Researcher: The target is a YwqK family antitoxin from a toxin-antitoxin system of Hahella sp. KA22: MRKGSAMSQIDESLLEFNDDDLLVFEGKPYTGETFLNYAGGNIKRAMSYDNGLPSGCCKEWYESGQLKREWLAVRSQGASEEKQYYENGVTLSIRLTEHNIETSYEKYNESGELVEQRKLEANSPMAKVLERMRNVHA

The starting binder is an antibody Fv: VH: EVQLVESGGGLVQPGGSLKLSCAASGFSLTYLAIHWVRQASGKGLEWVGRIKAKTANAATAYAASMRGRLTISRDDSKNTAFLQMNSLKSDDTAMYYCVIPGDSSKFQWGQGTLVTVSS VL: DIVMTQSPLSLSVTPGEPASISCRSSQSLLDDGGKTRLEWYLQKPGQSPQPLIYLASKRASGVPDRFSGSGSGTDFTLKIIRVEAEDAGTYYCMQSLDGTLTFGQGTRLEIK

Predicted complex (target, then binder):
């Protein structure tokens, strides 16, 4: 069945993954948004899927309703940012990826101080892999 | 300074209607389910219904004893949930609370709002 | 649906002595994430219920450590190591599995 809007939000607990790890609804890989709740009904996770794979804006919350994690799910080709937060709202980490290669990572303590940092080095083997991936998919 | 404040209670005749409000301050209701619970004088606590977040289609559920007479709604822009009660009976006389359950040790119950159904 | 049964329904305790309240559910309160959805509340005379314990055993913010919760599955216990006068009131257990709430009948605690 297809409703007037192309996408509807579906309770993720009612869906299953098939043998290829694709999220399936009514026998087909799911395209649309999902939600999952904590037992008391507070929102836990909201996901976007394209043909059974995460694609688009995704978020997770602490049971208190505070944002825990947000990321852009991409199939492999685009740039993506993932942010995680402590329950008091202070940033825990920021991760950047492109073509599934981490280009930077920053982690902070609860006081907001930087405690870990990784950055893709320009001449590293992985930076060369990233440049090849950019050229192939450009 | 997290608070839930119920309001809108009062005296109403049998068969009447009343709309209760549950306003949150110090935190956002946007991603939370809001439950309504009542307590008649000298009695225990009774769940009446709840509404989930809009990200969960604002899905409602009601106690069987209240079905057809209640409507729970939410207005996230006002950080407020509502309980519309219709066809009120004398045994609906109670203190009404809004509640956020779960592992949220920071969500205190409000003071409640008293509904009295009497001729 | 889920029936919550408390015992005793009334308890009178000498200050400084321990108290124990039982709560039984008609079915397991374990959710799909491995958490037990059982809470305890205290309602002091003339007040709204206040949280004591969540997830069966975790103390709510500001709750003294003389309160402890235990149990799993269907049998749960609230214990007060040394009862104080301010502990008087009615104690309720509550289940929050499946997005509905059900309460025990309440246990009235009086101080001798």
């Amino acid at each position: 069945m297809r409703k007037g809007s192309a996408m509807s939000q579906i309770d993720e607990s009612l869906l299953e993954f098939n043998d290829d790890d694709l999220l399936v609804f009514e026998g087909k890989p799911y395209t649309g948004e999902t939600f999952l709740n904590y037992a008391g009904g507070n929102i836990k996770r909201a996901m976007s899927y394209d043909n059974g794979l995460p694609s688009g804006c995704c978020k997770e919350w602490y049971e208190s309703g505070q944002l825990k994690r947000e990321w852009l799910a991409v199939r492999s080709q685009g740039a993506s940012e993932e942010k995680q937060y402590y329950e008091n709202g202070v940033t825990l980490s920021i991760r950047l990826t492109e073509h599934n290669i981490e280009t930077s990572y920053e982690k902070y303590n609860e006081s907001g101080e930087l405690v870990e940092q990784r950055k893709l080095e320009a001449n590293s083997p992985m930076a060369k892999v990233l440049e090849r991936m950019r050229n192939v998919h450009a | 300074e997290v608070q839930l404040v119920e309001s809108g209670g009062g005296l109403v005749q049998p068969g009447g209607s009343l709309k209760l409000s549950c306003a949150a301050s110090g935190f956002s209701l946007t991603y939370l389910a809001i439950h309504w619970v009542r307590q008649a004088s000298g009695k225990g606590l009774e769940w009446v219904g709840r509404i989930k977040a809009k990200t969960a289609n604002a899905a409602t559920a009601y106690a069987a004893s209240m079905r057809g007479r209640l409507t729970i709604s939410r207005d996230d822009s006002k950080n407020t949930a509502f309980l519309q009660m219709n066809s009120l009976k004398s045994d609906d006389t109670a203190m009404y609370y809004c509640v956020i359950p779960g592992d949220s040790s920071k969500f205190q119950w409000g003071q409640g709002t008293l509904v009295t159904v009497s001729s | 649906d889920i029936v919550m049964t408390q015992s005793p329904l009334s308890l009178s305790v000498t200050p400084g002595e321990p108290a124990s309240i039982s709560c039984r559910s008609s079915q397991s309160l374990l959710d799909d994430g491995g958490k037990t959805r059982l809470e305890w509340y205290l309602q002091k005379p003339g007040q709204s219920p206040q949280p004591l314990i969540y997830l069966a055993s975790k103390r709510a913010s500001g709750v003294p450590d003389r309160f402890s919760g235990s149990g799993s599955g269907t049998d749960f216990t609230l214990k007060i190591i040394r009862v104080e006068a301010e502990d008087a009131g009615t104690y309720y257990c509550m289940q929050s599995l499946d997005g509905t709430l059900t309460f025990g009948q309440g246990t009235r605690l009086e101080i001798k």

What does the site look like?

Modeller: It centres on the target's A39 to I43 loop, with strand residues F35, N37 and W61 and loop residues Q9, E63 and S64 also taking part. All three heavy-chain CDRs touch it, as do CDR-L1 and CDR-L3. I mark binder residues HC or LC for heavy or light chain, numbered sequentially along each. Every structure and effect on binding here is a computational prediction, not a measurement.

Researcher: The first step is HC D103→K in CDR-H3. The aspartate lies against target E63, close to a like charge. Is complex formation favoured or disfavoured?

Modeller: Strongly disfavoured, by prediction, so the start remains the baseline. The variant has no reliable pose. A lysine facing a glutamate sounds attractive, but simple charge pairing does not explain this result.

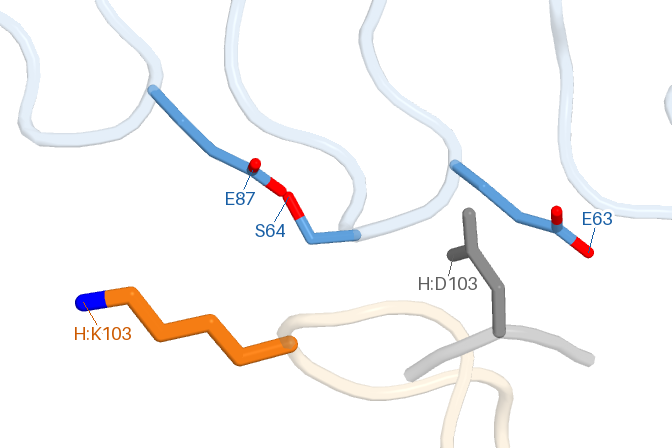
HC D103→K laid onto the earlier pose, with the old side chain gray, the new one orange, and target E63, S64 and E87 blue. Only one of the repeated predictions is pictured each time, with dashes for its possible hydrogen bonds; the discussion ignores those that don't recur across predictions.

Researcher: LC S96 in CDR-L3 just grazes target A39 and G40. Does the LC S96→Y variant bind more tightly than the baseline?

Modeller: No, it is predicted to bind less tightly, and the serine stays. The variant cannot be placed with confidence. Perhaps there is too little room for a ring beside the target loop.

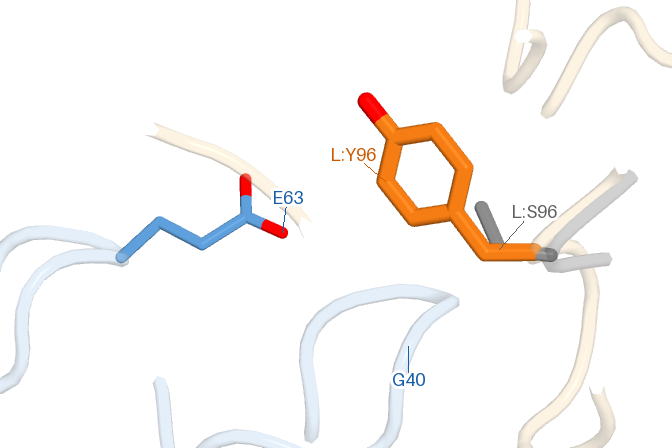
LC S96→Y laid onto the earlier pose, with target G40 and E63.

Researcher: Now HC T55→L in CDR-H2 comes together with HC D103→K. The threonine rests on target I43, the aspartate on E63. Should I expect a boost in binding?

Modeller: Yes, a boost is predicted, and this pair becomes the baseline. HC L55 reaches target Q9, I43 and W61, while HC K103 only brushes S64. HC A53 now meets target I43 and LC D31 meets A39, though HC H35 loses its hydrogen bond to G40 and HC F107 leaves S64. Since the lysine alone fares badly, the gain points to the leucine, which probably covers the hydrophobic I43 and W61 surface better than threonine.

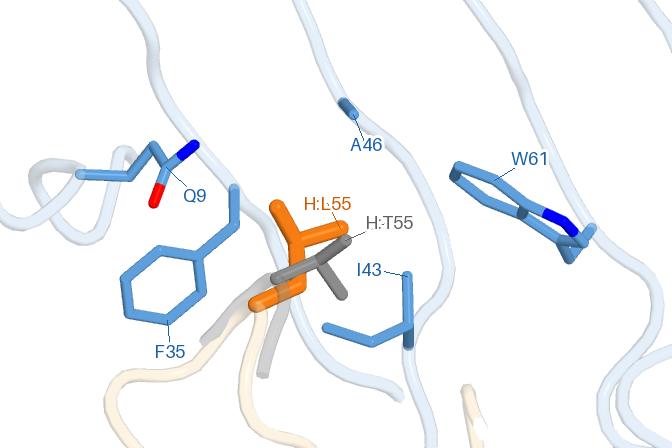
HC T55→L with target Q9, F35, I43, A46 and W61.

Researcher: With that leucine on target Q9, I43 and W61, does the binder attach better after HC L55→F?

Modeller: No, it is modelled to attach far less well, so leucine is kept. The ring trades target I43 and W61 for E33, F35 and A46, still touching Q9. HC N57 loses its hydrogen bond to the Q9 backbone, and LC D31 leaves A39. Apparently shape matters here as well as hydrophobicity.

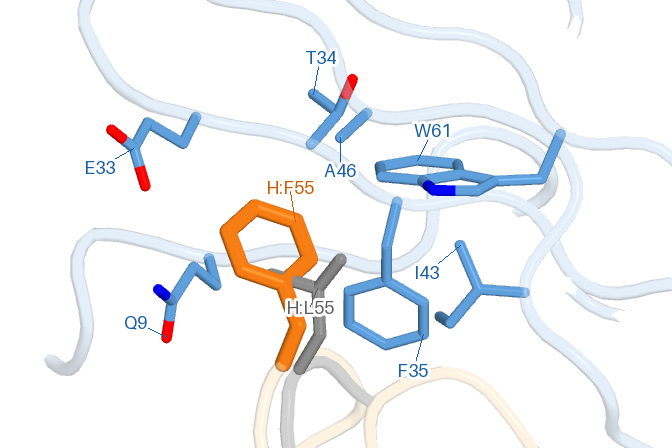
HC L55→F with target Q9, E33, F35, I43, A46 and W61.

Researcher: HC L32 in CDR-H1 sits against target N42, while HC S104 in CDR-H3 has no consistent partner. Choose a label for HC L32→P with HC S104→A: beneficial, detrimental or neutral.

Modeller: Detrimental, severely so in the prediction, and neither is kept. No dependable pose emerges. Proline may distort CDR-H1, whose backbone bonds to the target loop, but the two replacements are not separated.

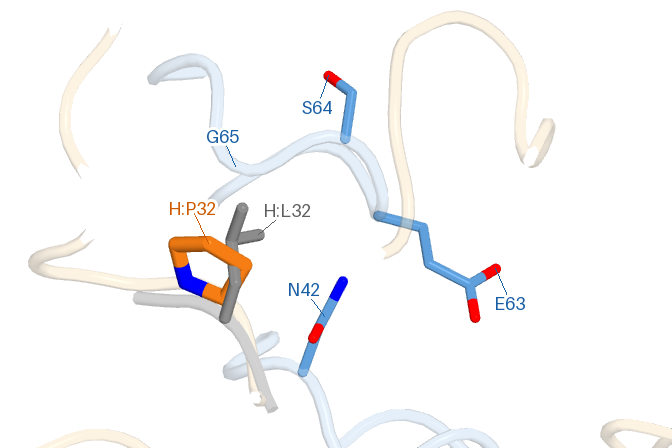
HC L32→P with target N42, E63, S64 and G65.

Researcher: HC A56 in CDR-H2 lies on target F35. Claim: the HC A56→H variant and the baseline bind about equally. True or false?

Modeller: False; the variant is computed to bind far worse, and alanine stays. Its placement is uncertain, but a plausible reading is that the space against F35 fits a methyl group and cannot take a ring.

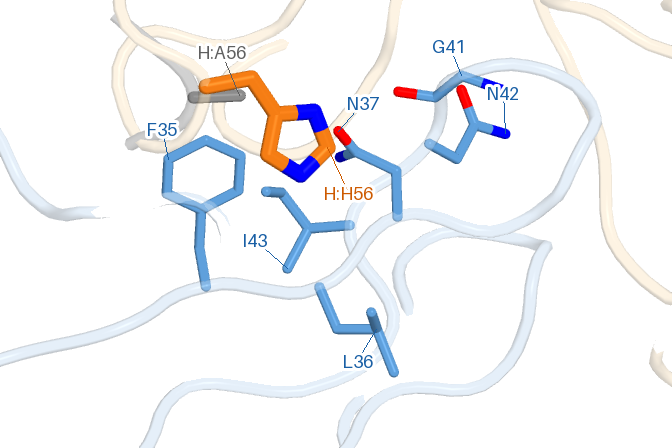
HC A56→H laid onto the earlier pose, with target F35, N37, G41 and I43.

Researcher: LC G99 in CDR-L3 makes a backbone-to-backbone hydrogen bond with target A39. Does LC G99→D favour or disfavour the complex?

Modeller: It is predicted to favour it, and it joins the baseline. The A39 bond goes, as does the LC D31 contact there, and the aspartate only skims target G40 and G41. However, HC H35 regains its hydrogen bond to the G40 backbone, and the LC S96 backbone forms another. The benefit may be indirect, with a less flexible residue than glycine settling CDR-L3 differently against the target loop.

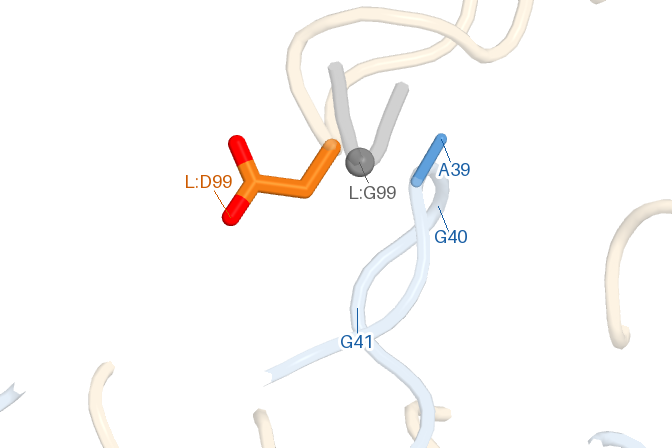
LC G99→D with target A39, G40 and G41.

Researcher: Next are HC Y31→I in CDR-H1 and HC K52→F in CDR-H2. The tyrosine leans on target W61 and pairs its backbone with that of I43; the lysine hydrogen-bonds to N37. Does this variant bind more tightly?

Modeller: No, less tightly by prediction, so the baseline stands. HC I31 keeps the backbone bond and touches target I43, W61 and G65. HC F52 rests on G41, without the N37 bond. Losing that bond or the tyrosine ring could be the cost; this step cannot tell which.

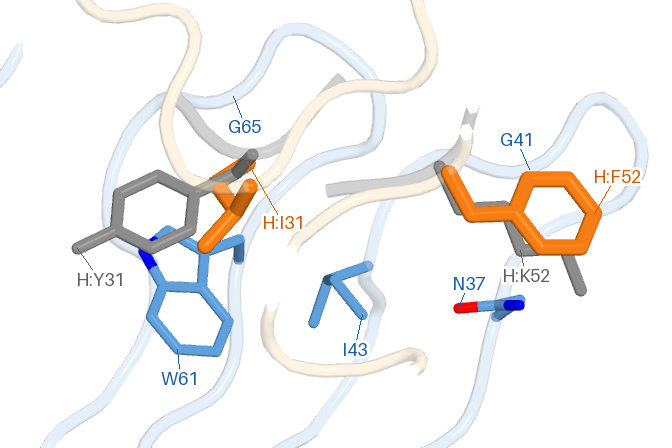
HC Y31→I and HC K52→F with target N37, G41, I43, W61 and G65.

Researcher: Take the same tyrosine, on target W61 and bonded to I43. Should I expect HC Y31→W alone to boost binding?

Modeller: No, expect about the same, and tyrosine stays. Tryptophan preserves both interactions and adds target G65. Either aromatic ring seems to serve against W61.

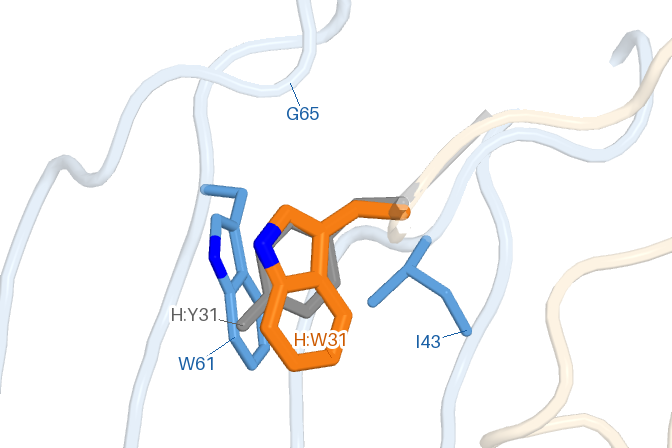
HC Y31→W with target I43, W61 and G65.

Researcher: In CDR-H2, HC K52 bonds to target N37, while HC N57 touches S8 and bonds to the Q9 backbone. Does the binder attach better after HC K52→W with HC N57→L?

Modeller: No, it is modelled to attach about as before, and the pair is not carried forward. HC W52 lies against target F35 and G41, and HC L57 against Q9 and F35. New hydrophobic contact may offset the lost hydrogen bonds.

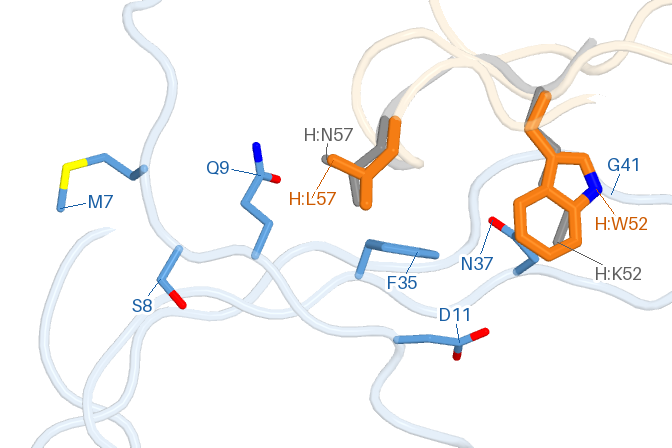
HC K52→W and HC N57→L with target S8, Q9, F35, N37 and G41.

Researcher: HC A56→L replaces the alanine against target F35. Beneficial, detrimental or neutral?

Modeller: Detrimental, with a large predicted loss and no trustworthy pose, so alanine remains. Leucine would ordinarily suit a phenylalanine neighbour. That it fares like histidine suggests size is the limit.

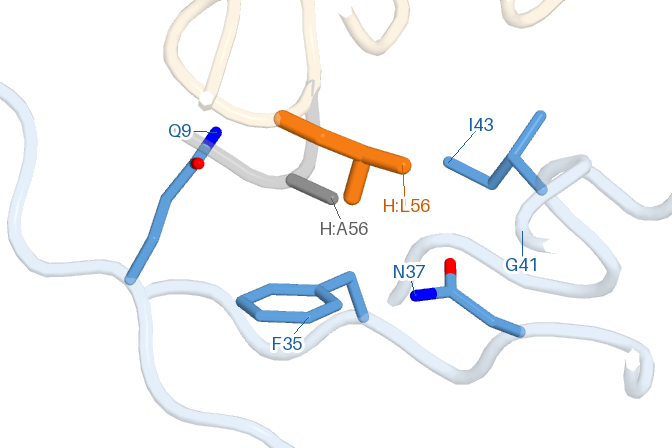
HC A56→L with target Q9, F35, N37, G41 and I43.

Researcher: HC H35 in CDR-H1 hydrogen-bonds to the target G40 backbone. Claim: HC H35→Y leaves binding about equal. True or false?

Modeller: True, about equal as computed, and histidine is retained. Tyrosine also bonds to the G40 backbone, so it appears to do the same job.

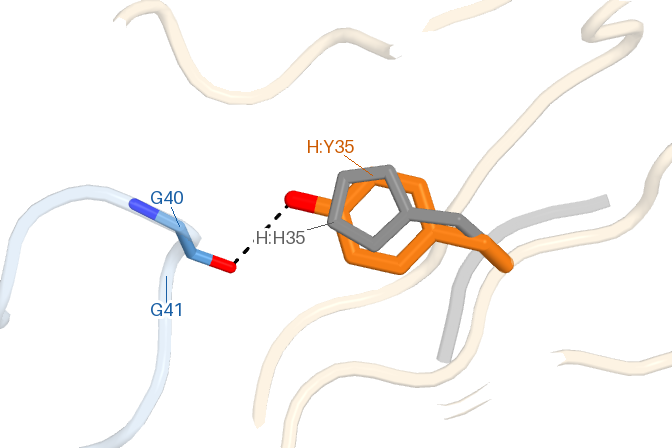
HC H35→Y with target G40 and G41.

Researcher: HC L32→Q changes the leucine resting on target N42. Is complex formation favoured or disfavoured?

Modeller: Heavily disfavoured in the prediction, so leucine stays. Glutamine still touches target N42 and hydrogen-bonds to it and to the G65 backbone. HC Y31 also gains contact with G65, HC P101 with N42, and HC S105 bonds to E63. These added contacts do not explain the loss, though burying an amide may cost more than its bonds repay.

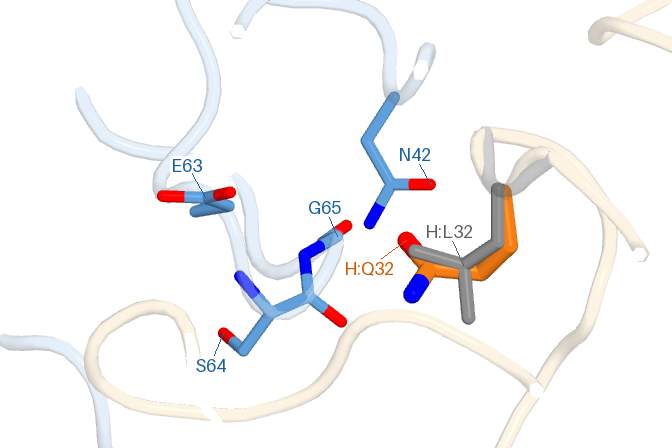
HC L32→Q with target N42, E63, S64 and G65.

Researcher: Now HC N57→Y with HC S104→N. The old asparagine touches target S8 and bonds to the Q9 backbone; the serine has no lasting contact. Is binding tighter than the baseline's?

Modeller: No, it is predicted to be weaker, and neither is adopted. HC Y57 keeps the Q9 bond and lies against target R2, Q9 and F35, while HC N104 hardly reaches E63. HC K52 loses its bond to N37. The ring might disturb that neighbour, but neither replacement is isolated.

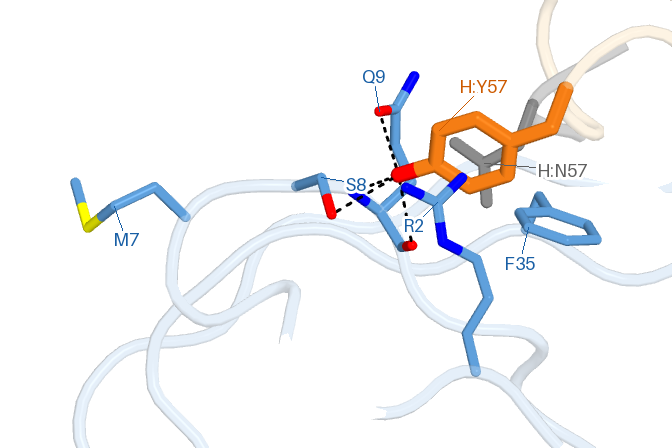
HC N57→Y with target R2, M7, S8, Q9 and F35.

Researcher: HC K103 has no stable target contact in the current baseline. Should I expect HC K103→D to boost binding?

Modeller: Yes, a boost is expected, and the restored aspartate enters the baseline. It lies against target E63 and hydrogen-bonds to it through its own backbone. That fit seems to outweigh the nearby like charge, in agreement with the first step.

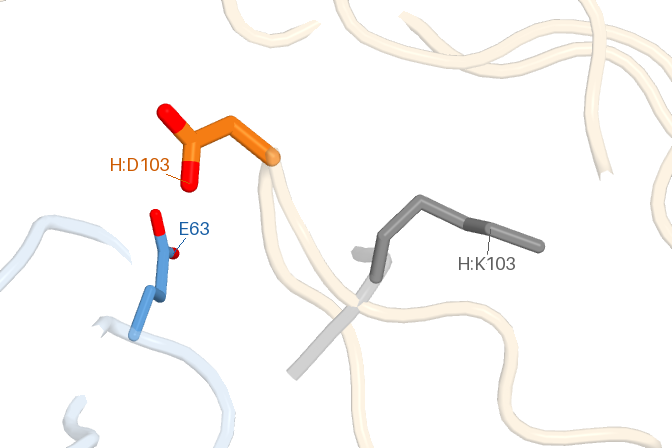
HC K103→D with target E63, the earlier binder laid onto the variant's pose.

Researcher: HC A33 in CDR-H1 touches target G41, and its backbone bonds to N42; HC S104 still has no regular partner. Does the binder attach better after HC A33→L with HC S104→N?

Modeller: No, about as before by prediction, so the baseline is unchanged. HC L33 keeps the alanine's interactions, the HC N104 backbone bonds to target E63, and HC P101 meets N42. Meanwhile HC H35 and LC S96 lose their bonds to G40, and LC R37 comes off A39. Gains and losses may cancel.

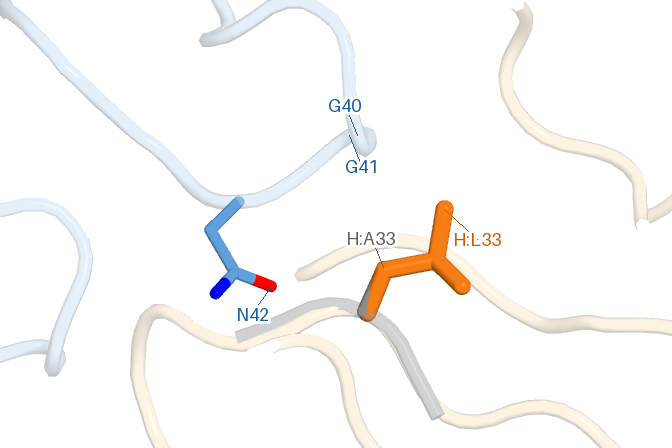
HC A33→L with target G40, G41 and N42.

Researcher: Which design ranks best overall?

Modeller: The one carrying HC T55→L and LC G99→D, with HC D103 as at the start. It has a confidently modelled interface and is predicted to bind far better than the starting design: VH: EVQLVESGGGLVQPGGSLKLSCAASGFSLTYLAIHWVRQASGKGLEWVGRIKAKLANAATAYAASMRGRLTISRDDSKNTAFLQMNSLKSDDTAMYYCVIPGDSSKFQWGQGTLVTVSS VL: DIVMTQSPLSLSVTPGEPASISCRSSQSLLDDGGKTRLEWYLQKPGQSPQPLIYLASKRASGVPDRFSGSGSGTDFTLKIIRVEAEDAGTYYCMQSLDDTLTFGQGTRLEIK

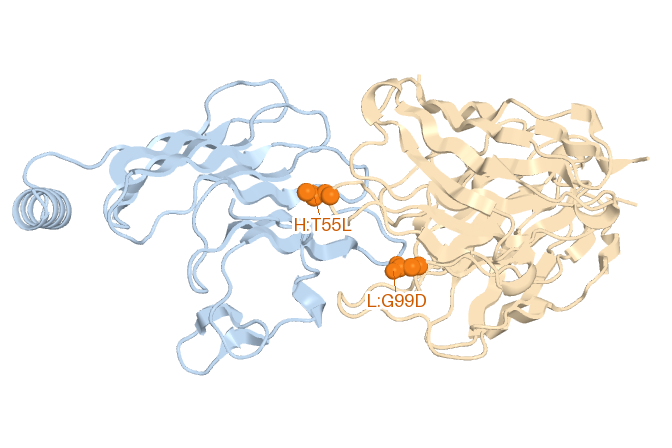
The whole final complex, target pale blue and binder pale orange, with the changed side chains HC L55 and LC D99 as orange spheres.

Researcher: What does this target want from a binder?

Modeller: The predictions favour hydrogen bonds along its A39 to I43 loop: the HC Y31 backbone to I43, the HC A33 and HC P101 backbones to N42, and HC H35 and LC S96 to G40. Aspartate at LC 99 seems to support that arrangement.

Around it, they favour leucine at HC 55 over target I43 and W61, leucine at HC 32 against N42, a small alanine at HC 56 against F35, and aspartate at HC 103 beside E63, which also forms a salt bridge with LC R37. Tryptophan at HC 31, tyrosine at HC 35 and the HC W52 and L57 pair are tolerated without gain.

They argue against bulk at HC 56 or LC 96, phenylalanine at HC 55, glutamine and possibly proline at HC 32, and lysine at HC 103. On this surface, neither an opposite charge nor extra contacts guarantees better predicted binding.